# Interface variants of a minibinder against a HicB family antitoxin

The starting design is a helical, 76-residue minibinder modelled against a type II toxin-antitoxin system HicB family antitoxin from Alphaproteobacteria. All structures are computed, and every statement about binding is a prediction drawn from a modelled interface, not a measurement.

Target sequence: MSDACYYALIDREDDGGFTGWIPDLPGISACGRTEQDVYQRLFADARECIHQLIMTGQPLPTARPVSALPQEPTAYRRLLFVIS

Starting binder sequence: SEVAKQIISLQDILEEKLKEAIANGGKDEELKAELREIMRDIAEAAEYLDASEEEREKIEDRFVKLFNEYEEIMEN

The predicted pose of the binder on its target:
Amino acid sequence: MSDACYYALIDREDDGGFTGWIPDLPGISACGRTEQDVYQRLFADARECIHQLIMTGQPLPTARPVSALPQEPTAYRRLLFVIS
Amino acid sequence: SEVAKQIISLQDILEEKLKEAIANGGKDEELKAELREIMRDIAEAAEYLDASEEEREKIEDRFVKLFNEYEEIMEN
């Protein structure tokens, strides 16, 4: 049984928009007008990504601890929780 | 925020039951099933969490600590 919990980093852009990505799930990123919109897009994409890995019998990426995340002054941490 | 209060309450329950599971060395399968259901309830609520940056950060920091303990117990 595997449960997965990954961090998303959401950055506030100078123009007021938001961008986000998941360090441990390369290829998962999103842009949006609000951080909530970016968060929900990342959540959905991460869930689908994890589902596909499970369905194909592939190992889930190791989630890095918060101490190993990029330390960006403008980055904004958001927790993604995906139950397999 | 009503969702935030819901998550905090679930985290309180999760923390209490995790202490019990740790004390039992991860041997209580019924308790582990309860922990999984609580985690599922938190995950469902978290998708809709809309709180201030400070409140969200507190909830997330606490959740990470609890999730790490949960993961260790469930890997048993």

Two binder helices lie across the target's strands and reach an adjacent helix. On helix 2, M39, R40 and A43 cover target F81 and I83, R36 forms a salt bridge with target D3, and E47 rests against target F43. The backbone of binder L49, in the following loop, hydrogen-bonds to target Q36 and R78.

On helix 3, R56 and E57 pair with target E35 and R77, respectively, and E60 hydrogen-bonds to the backbone of target L79. Binder F63, V64, F67 and Y70 spread over target D3, A4, C5, Y7, L79 and F81. Each candidate carries one change to the parent sequence, the best design at that point.

## Around the target helix and neighbouring strands

The prediction for R56E is that binding is about flat. Binder R56 forms a salt bridge with target E35 but also lies against the like-charged target R78, whereas E56 keeps no steady contact. Losing an attraction and a repulsion together may roughly cancel out. The parent sequence keeps R56.

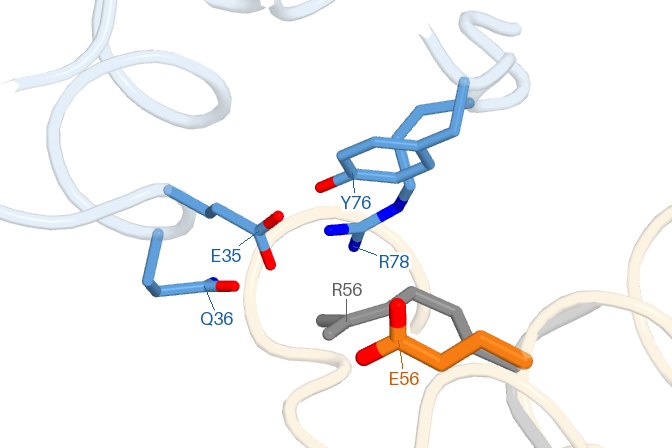
R56E beside target E35, Q36, Y76 and R78, with the old side chain in gray, the new one in orange and target residues in blue. These views use one predicted model apiece and draw its polar contacts as dashes; the text counts only contacts that most of the models share.

Set against the parent sequence, the E47L variant is predicted to bind more tightly. The glutamate contacts only target F43, while the leucine lies against both Y39 and F43 of the target helix and makes a backbone hydrogen bond to target Q36. These aromatic rings probably suit a hydrocarbon side chain better than a carboxylate, which is costly to take out of water. E47L is carried forward.

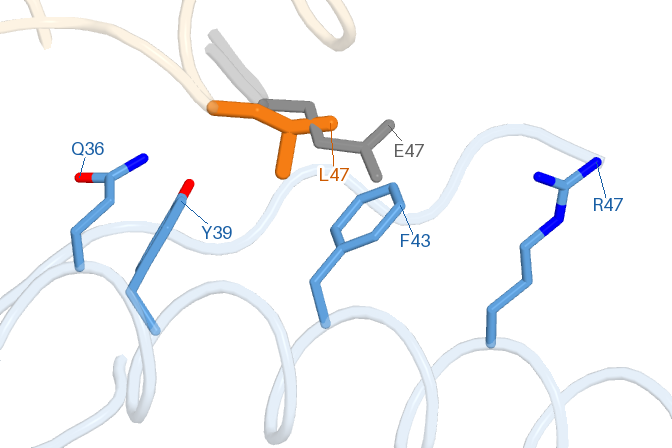
E47L with target Q36, Y39, F43 and R47.

In this binder, A43N is expected to reduce binding. The alanine methyl group on helix 2 sits against target F81, and with asparagine the complex cannot be placed reliably. A larger, polar amide plausibly fits poorly against this hydrophobic surface, so A43 stays.

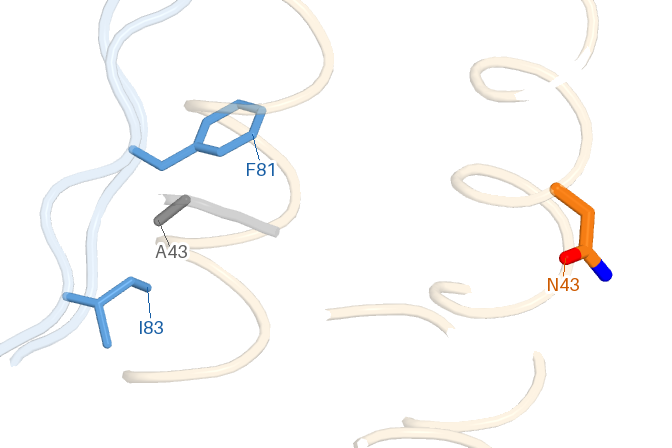
A43N near target F81 and I83, with the variant laid onto the earlier design's pose.

R56E, now made in the sequence carrying L47, is likely a setback. Here binder R56 hydrogen-bonds to the backbone of target R77 and lies along target R78, and the glutamate variant yields no dependable binding geometry. The same change is neutral in the starting design, so the value of the arginine seems to depend on context, perhaps on this backbone bond. R56 is retained.

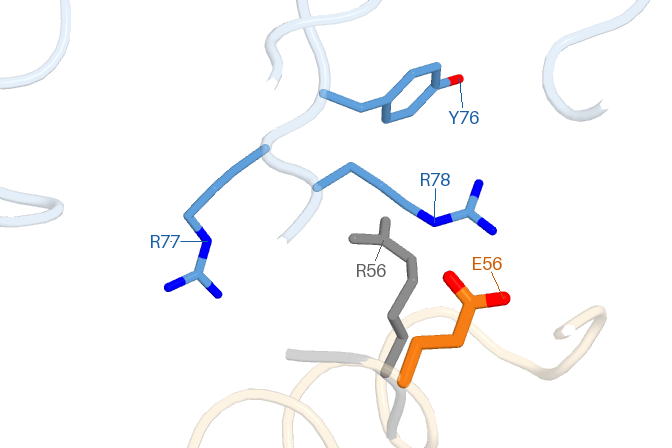
R56E with target Y76, R77 and R78.

## Helix 3 along the target strands

The model suggests that E71Y leaves affinity for the target about where it was. Binder E71 only grazes target M1 and D3. The new tyrosine and its neighbour Y70 both settle against target M1, while binder M39 loses contact with target I83. Extra contact with a chain terminus, which is often mobile, may be worth little, and the change is not kept.

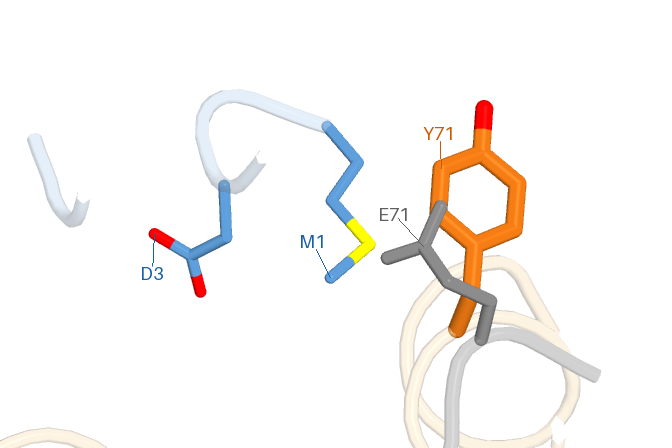
E71Y next to target M1 and D3.

For E60D, the computed call is essentially unchanged binding. Binder E60 touches target R78 and L79, forming a salt bridge with the former and a hydrogen bond to the backbone of the latter. The shorter aspartate gives up the arginine but preserves both interactions with the leucine, and binder R56 gains a salt bridge with target E35. A carboxylate that still reaches the strand backbone appears to be enough. The parent sequence keeps E60.

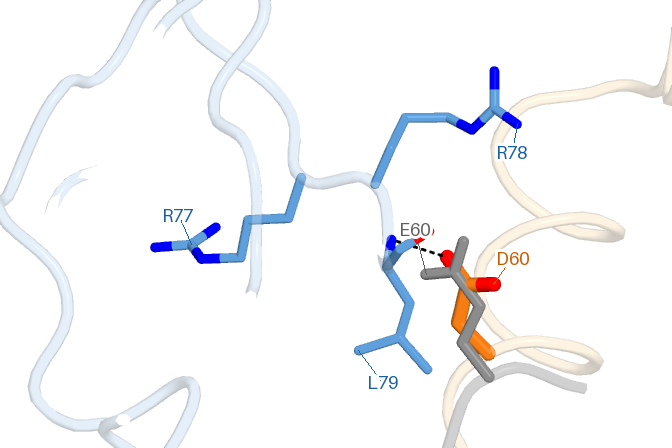
E60D alongside target R77, R78 and L79.

Compared with the parent sequence, the D61E variant is modelled as a weaker binder. In the parent, binder D61 forms a salt bridge with target R77, whereas E61 has no lasting target contact. Because the charge is the same, the likely cause is geometric, with the extra methylene carrying the carboxylate out of position. D61 stays.

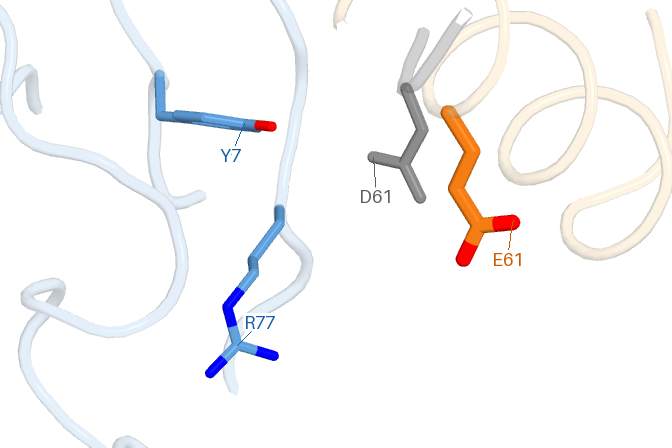
D61E with target Y7 and R77.

In this design, F67K lowers predicted binding. The binder's phenyl ring covers D3, A4 and C5 on the target's first strand, and the lysine variant has no trustworthy docked arrangement. Lysine could in principle pair with target D3, but a flexible, charged chain is probably a poor substitute for a broad nonpolar face. F67 is retained.

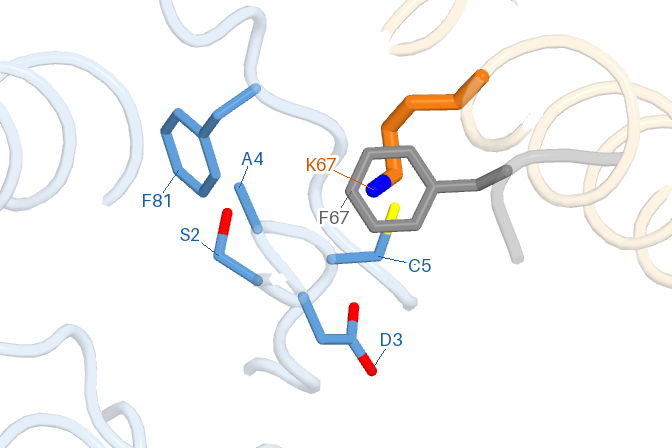
F67K among target S2, D3, A4, C5 and F81.

F63G is likely an improvement. Binder F63 contacts target C5, L79 and F81, whereas glycine scarcely reaches F81, and binder A43 also slips away from that ring. The contacts do not explain the gain, especially as glycine usually destabilises a helix. Relief of crowding between the two chains is one possibility. F63G joins E47L in the parent sequence.

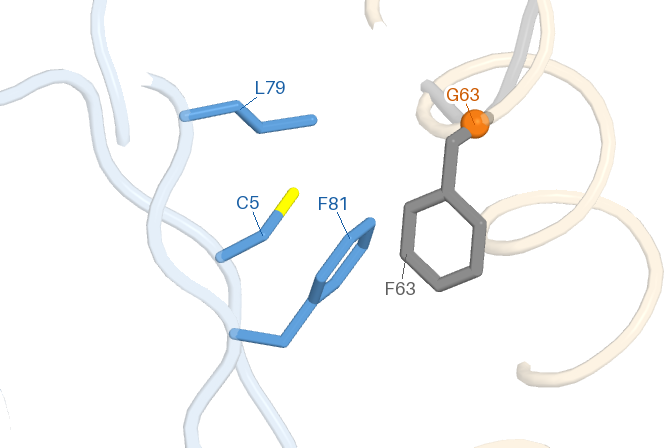
F63G facing target C5, L79 and F81.

The model suggests that E60L leaves affinity far lower than before. Leucine has no side-chain oxygen to take over the hydrogen bond from binder E60 to the backbone of target L79, and the variant cannot be positioned with confidence. Given that aspartate is tolerated, the strand edge seems to need a polar partner here. E60 stays.

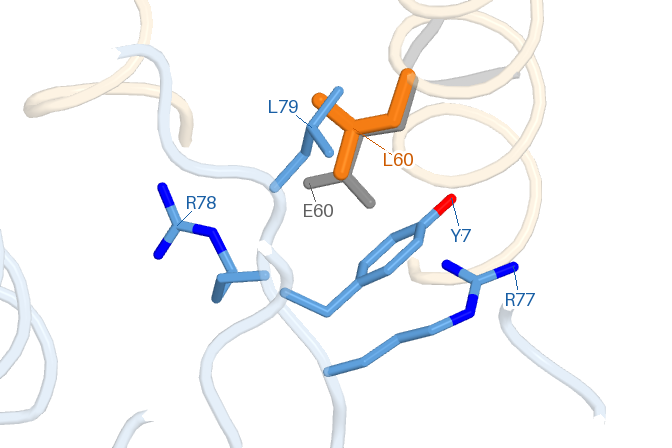
E60L near target Y7, R77, R78 and L79, with the variant laid onto the earlier design's pose.

## The hydrophobic patch and its polar rim

The prediction for A43I is that binding goes down. In the current parent sequence, A43 only skims target F81 and I83. Isoleucine reaches target F43 and F81, but binder M39 loses target I83, binder R40 loses its hydrogen bond to the backbone of target S84, and binder E57 no longer lies against target R77. The branched side chain may wedge the surfaces apart, which, together with A43N, argues for a small residue. Alanine is kept.

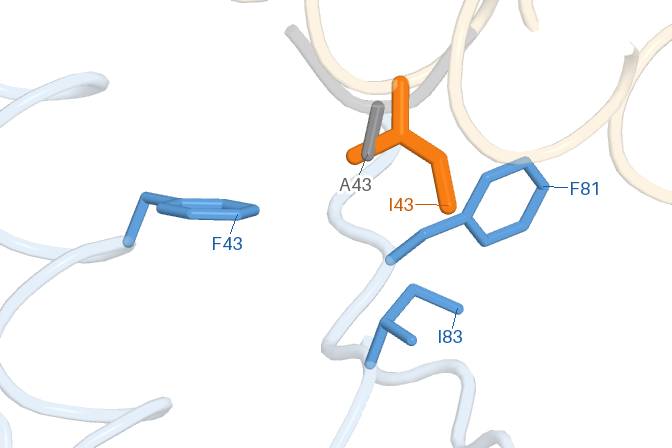
A43I with target F43, F81 and I83.

Relative to the parent sequence, the E57Q variant is expected to bind more weakly. E57, on binder helix 3, lies against target R77 and forms a salt bridge with it, while glutamine holds no steady contact. The two side chains are nearly the same size, which points to the negative charge as the useful feature. The change is dropped.

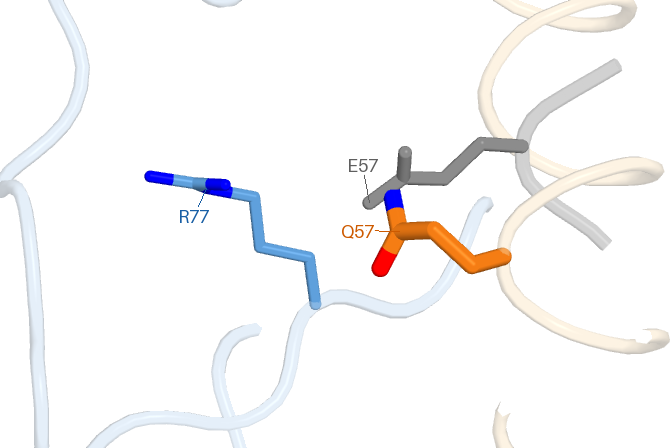
E57Q beside target R77.

In this binder, Y48N does not appreciably alter predicted binding. The tyrosine at the end of helix 2 makes only glancing contact with target Q36 and Q40, and asparagine hydrogen-bonds to both. Such bonds at the rim may simply replace bonds to water, for little net return. The parent sequence keeps Y48.

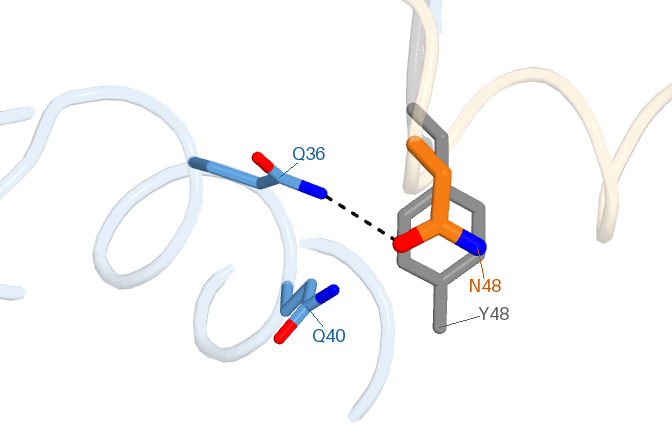
Y48N with target Q36 and Q40.

E57W is likely a step backward. The salt bridge and close contact between binder E57 and target R77 disappear, and the indole finds no stable partner. As with glutamine, loss of the charge is a plausible cause, and added bulk does not make up for it. E57 remains.

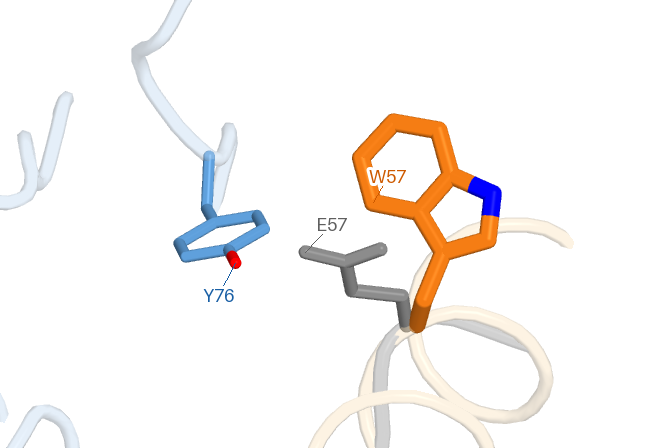
E57W near target Y76, with the old binder laid onto the new pose.

## The target's termini and final strand

The model suggests that R36K leaves affinity higher than before. In this parent sequence, R36 on helix 2 only brushes target D3, I83 and S84. Lysine forms a salt bridge with target D3 and rests against target I83, and binder A43 regains contact with target F81. The shorter cation may fit this corner better, pairing its amine with the acid while its methylenes meet the isoleucine. R36K is carried forward.

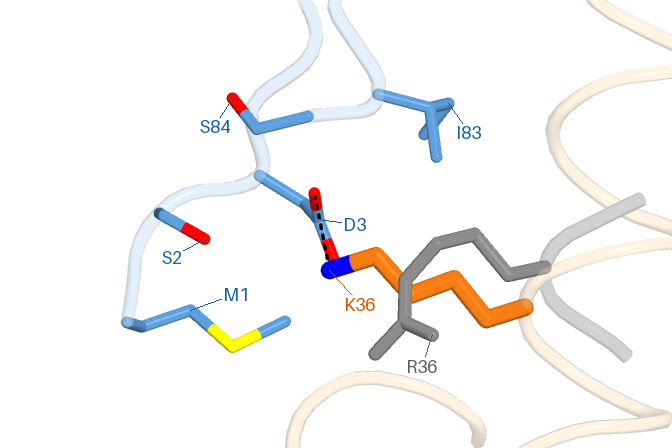
R36K among target M1, S2, D3, I83 and S84.

For E60Y, the computed call is that binding falls sharply. The glutamate's salt bridge with target R78 and hydrogen bond to the backbone of target L79 give way to a tyrosine lying against target R77. The binder shifts, with A46 and L47 gaining contacts on the target helix while K36 and M39 lose target I83 and R40 loses its bond to target S84. This again suggests that a carboxylate at position 60 holds the binder in register, and E60 is retained.

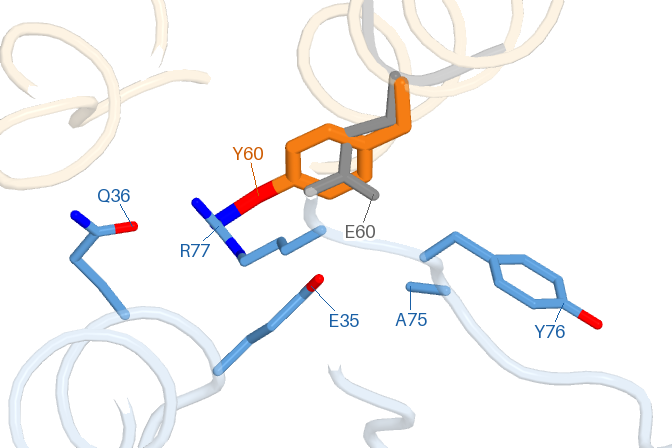
E60Y with target E35, Q36, A75, Y76 and R77, with the old binder laid onto the new pose.

The M74Q variant and the parent sequence are predicted to bind about equally. M74, near the end of binder helix 3, touches target M1. Glutamine does not, and binder Y70 loses that contact too. As with E71Y, contact with the target's first residue seems to count for little. M74 stays.

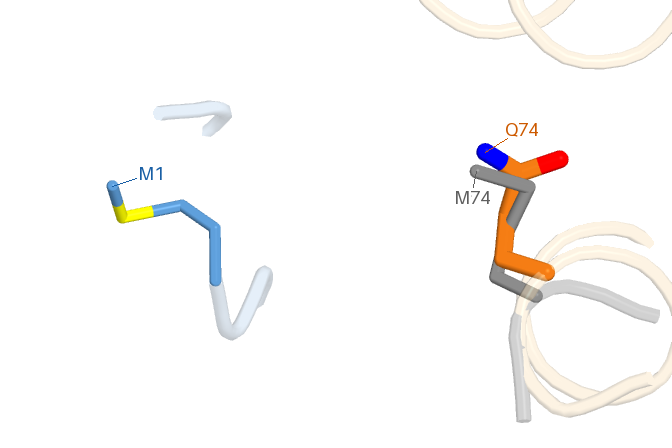
M74Q next to target M1.

In this design, K36T greatly reduces modelled binding. Threonine keeps neither the lysine's salt bridge with target D3 nor its contact with target I83, presumably because it is short and uncharged. Binder R56 also loses its bond to the backbone of target R77, and binder Y70 and E71 part from target M1. The parent sequence keeps K36.

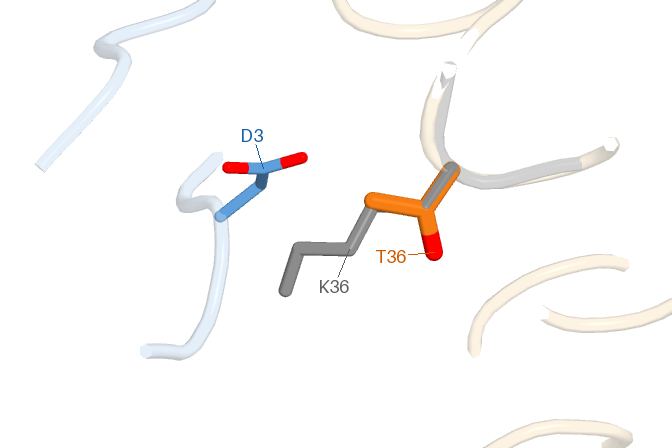
K36T near target D3, with the old binder laid onto the new pose.

A46M is likely a large improvement. A46, on binder helix 2, hardly reaches target Y39 and R78, whereas methionine extends to target F81. Binder L47 gains contact with target Q40 and binder E53 forms a salt bridge with target R78, although binder R56 and E57 let go of target R77. The flexible, nonpolar chain probably fills space beside the aromatic ring, possibly room left by F63G, but no candidate tests that link. A46M is kept.

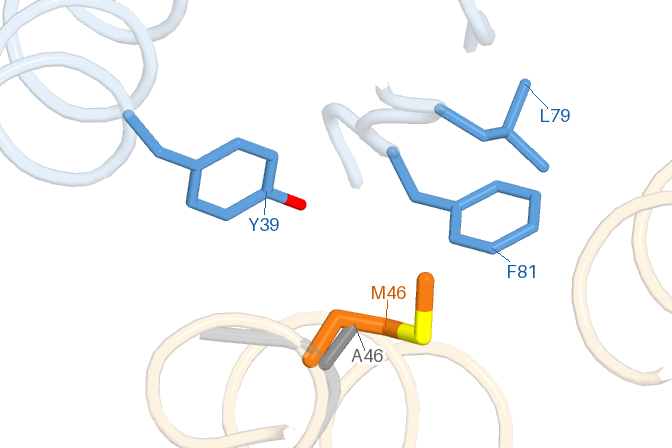
A46M with target Y39, L79 and F81.

## The interface as a whole

The best design of the series combines R36K, A46M, E47L and F63G. It is predicted to bind far better than the starting design, and its interface is modelled with confidence.

Final binder sequence: SEVAKQIISLQDILEEKLKEAIANGGKDEELKAELKEIMRDIAEAMLYLDASEEEREKIEDRGVKLFNEYEEIMEN

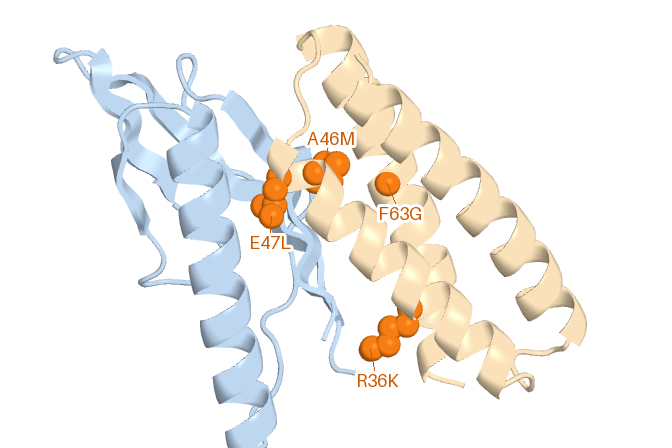
The whole final complex, with the target in pale blue, the binder in pale orange and the side chains that differ from the start as orange spheres.

The predictions favor nonpolar cover for target F81, supplied by binder M39, I42, A43, M46 and F67. Size matters by position: a long, flexible side chain at 46, a small one at 43, and an aromatic ring rather than lysine at 67. Glycine is preferred to phenylalanine at 63, for reasons the contacts leave open. At binder position 47, leucine suits target Y39 and F43 better than an acid does.

Among polar contacts, the predictions favor a carboxylate at binder position 60 for the backbone of target L79, and lysine at 36 for target D3. Binder E57 and D61 are preferred where they pair with target R77, although neither pairing appears in the final interface. New contacts with target M1, or hydrogen bonds from binder position 48, bring no evident gain. The changes to avoid are extra bulk at 43, a positive charge at 67 and, above all, a short neutral residue at 36 or a hydrophobic or aromatic one at 60.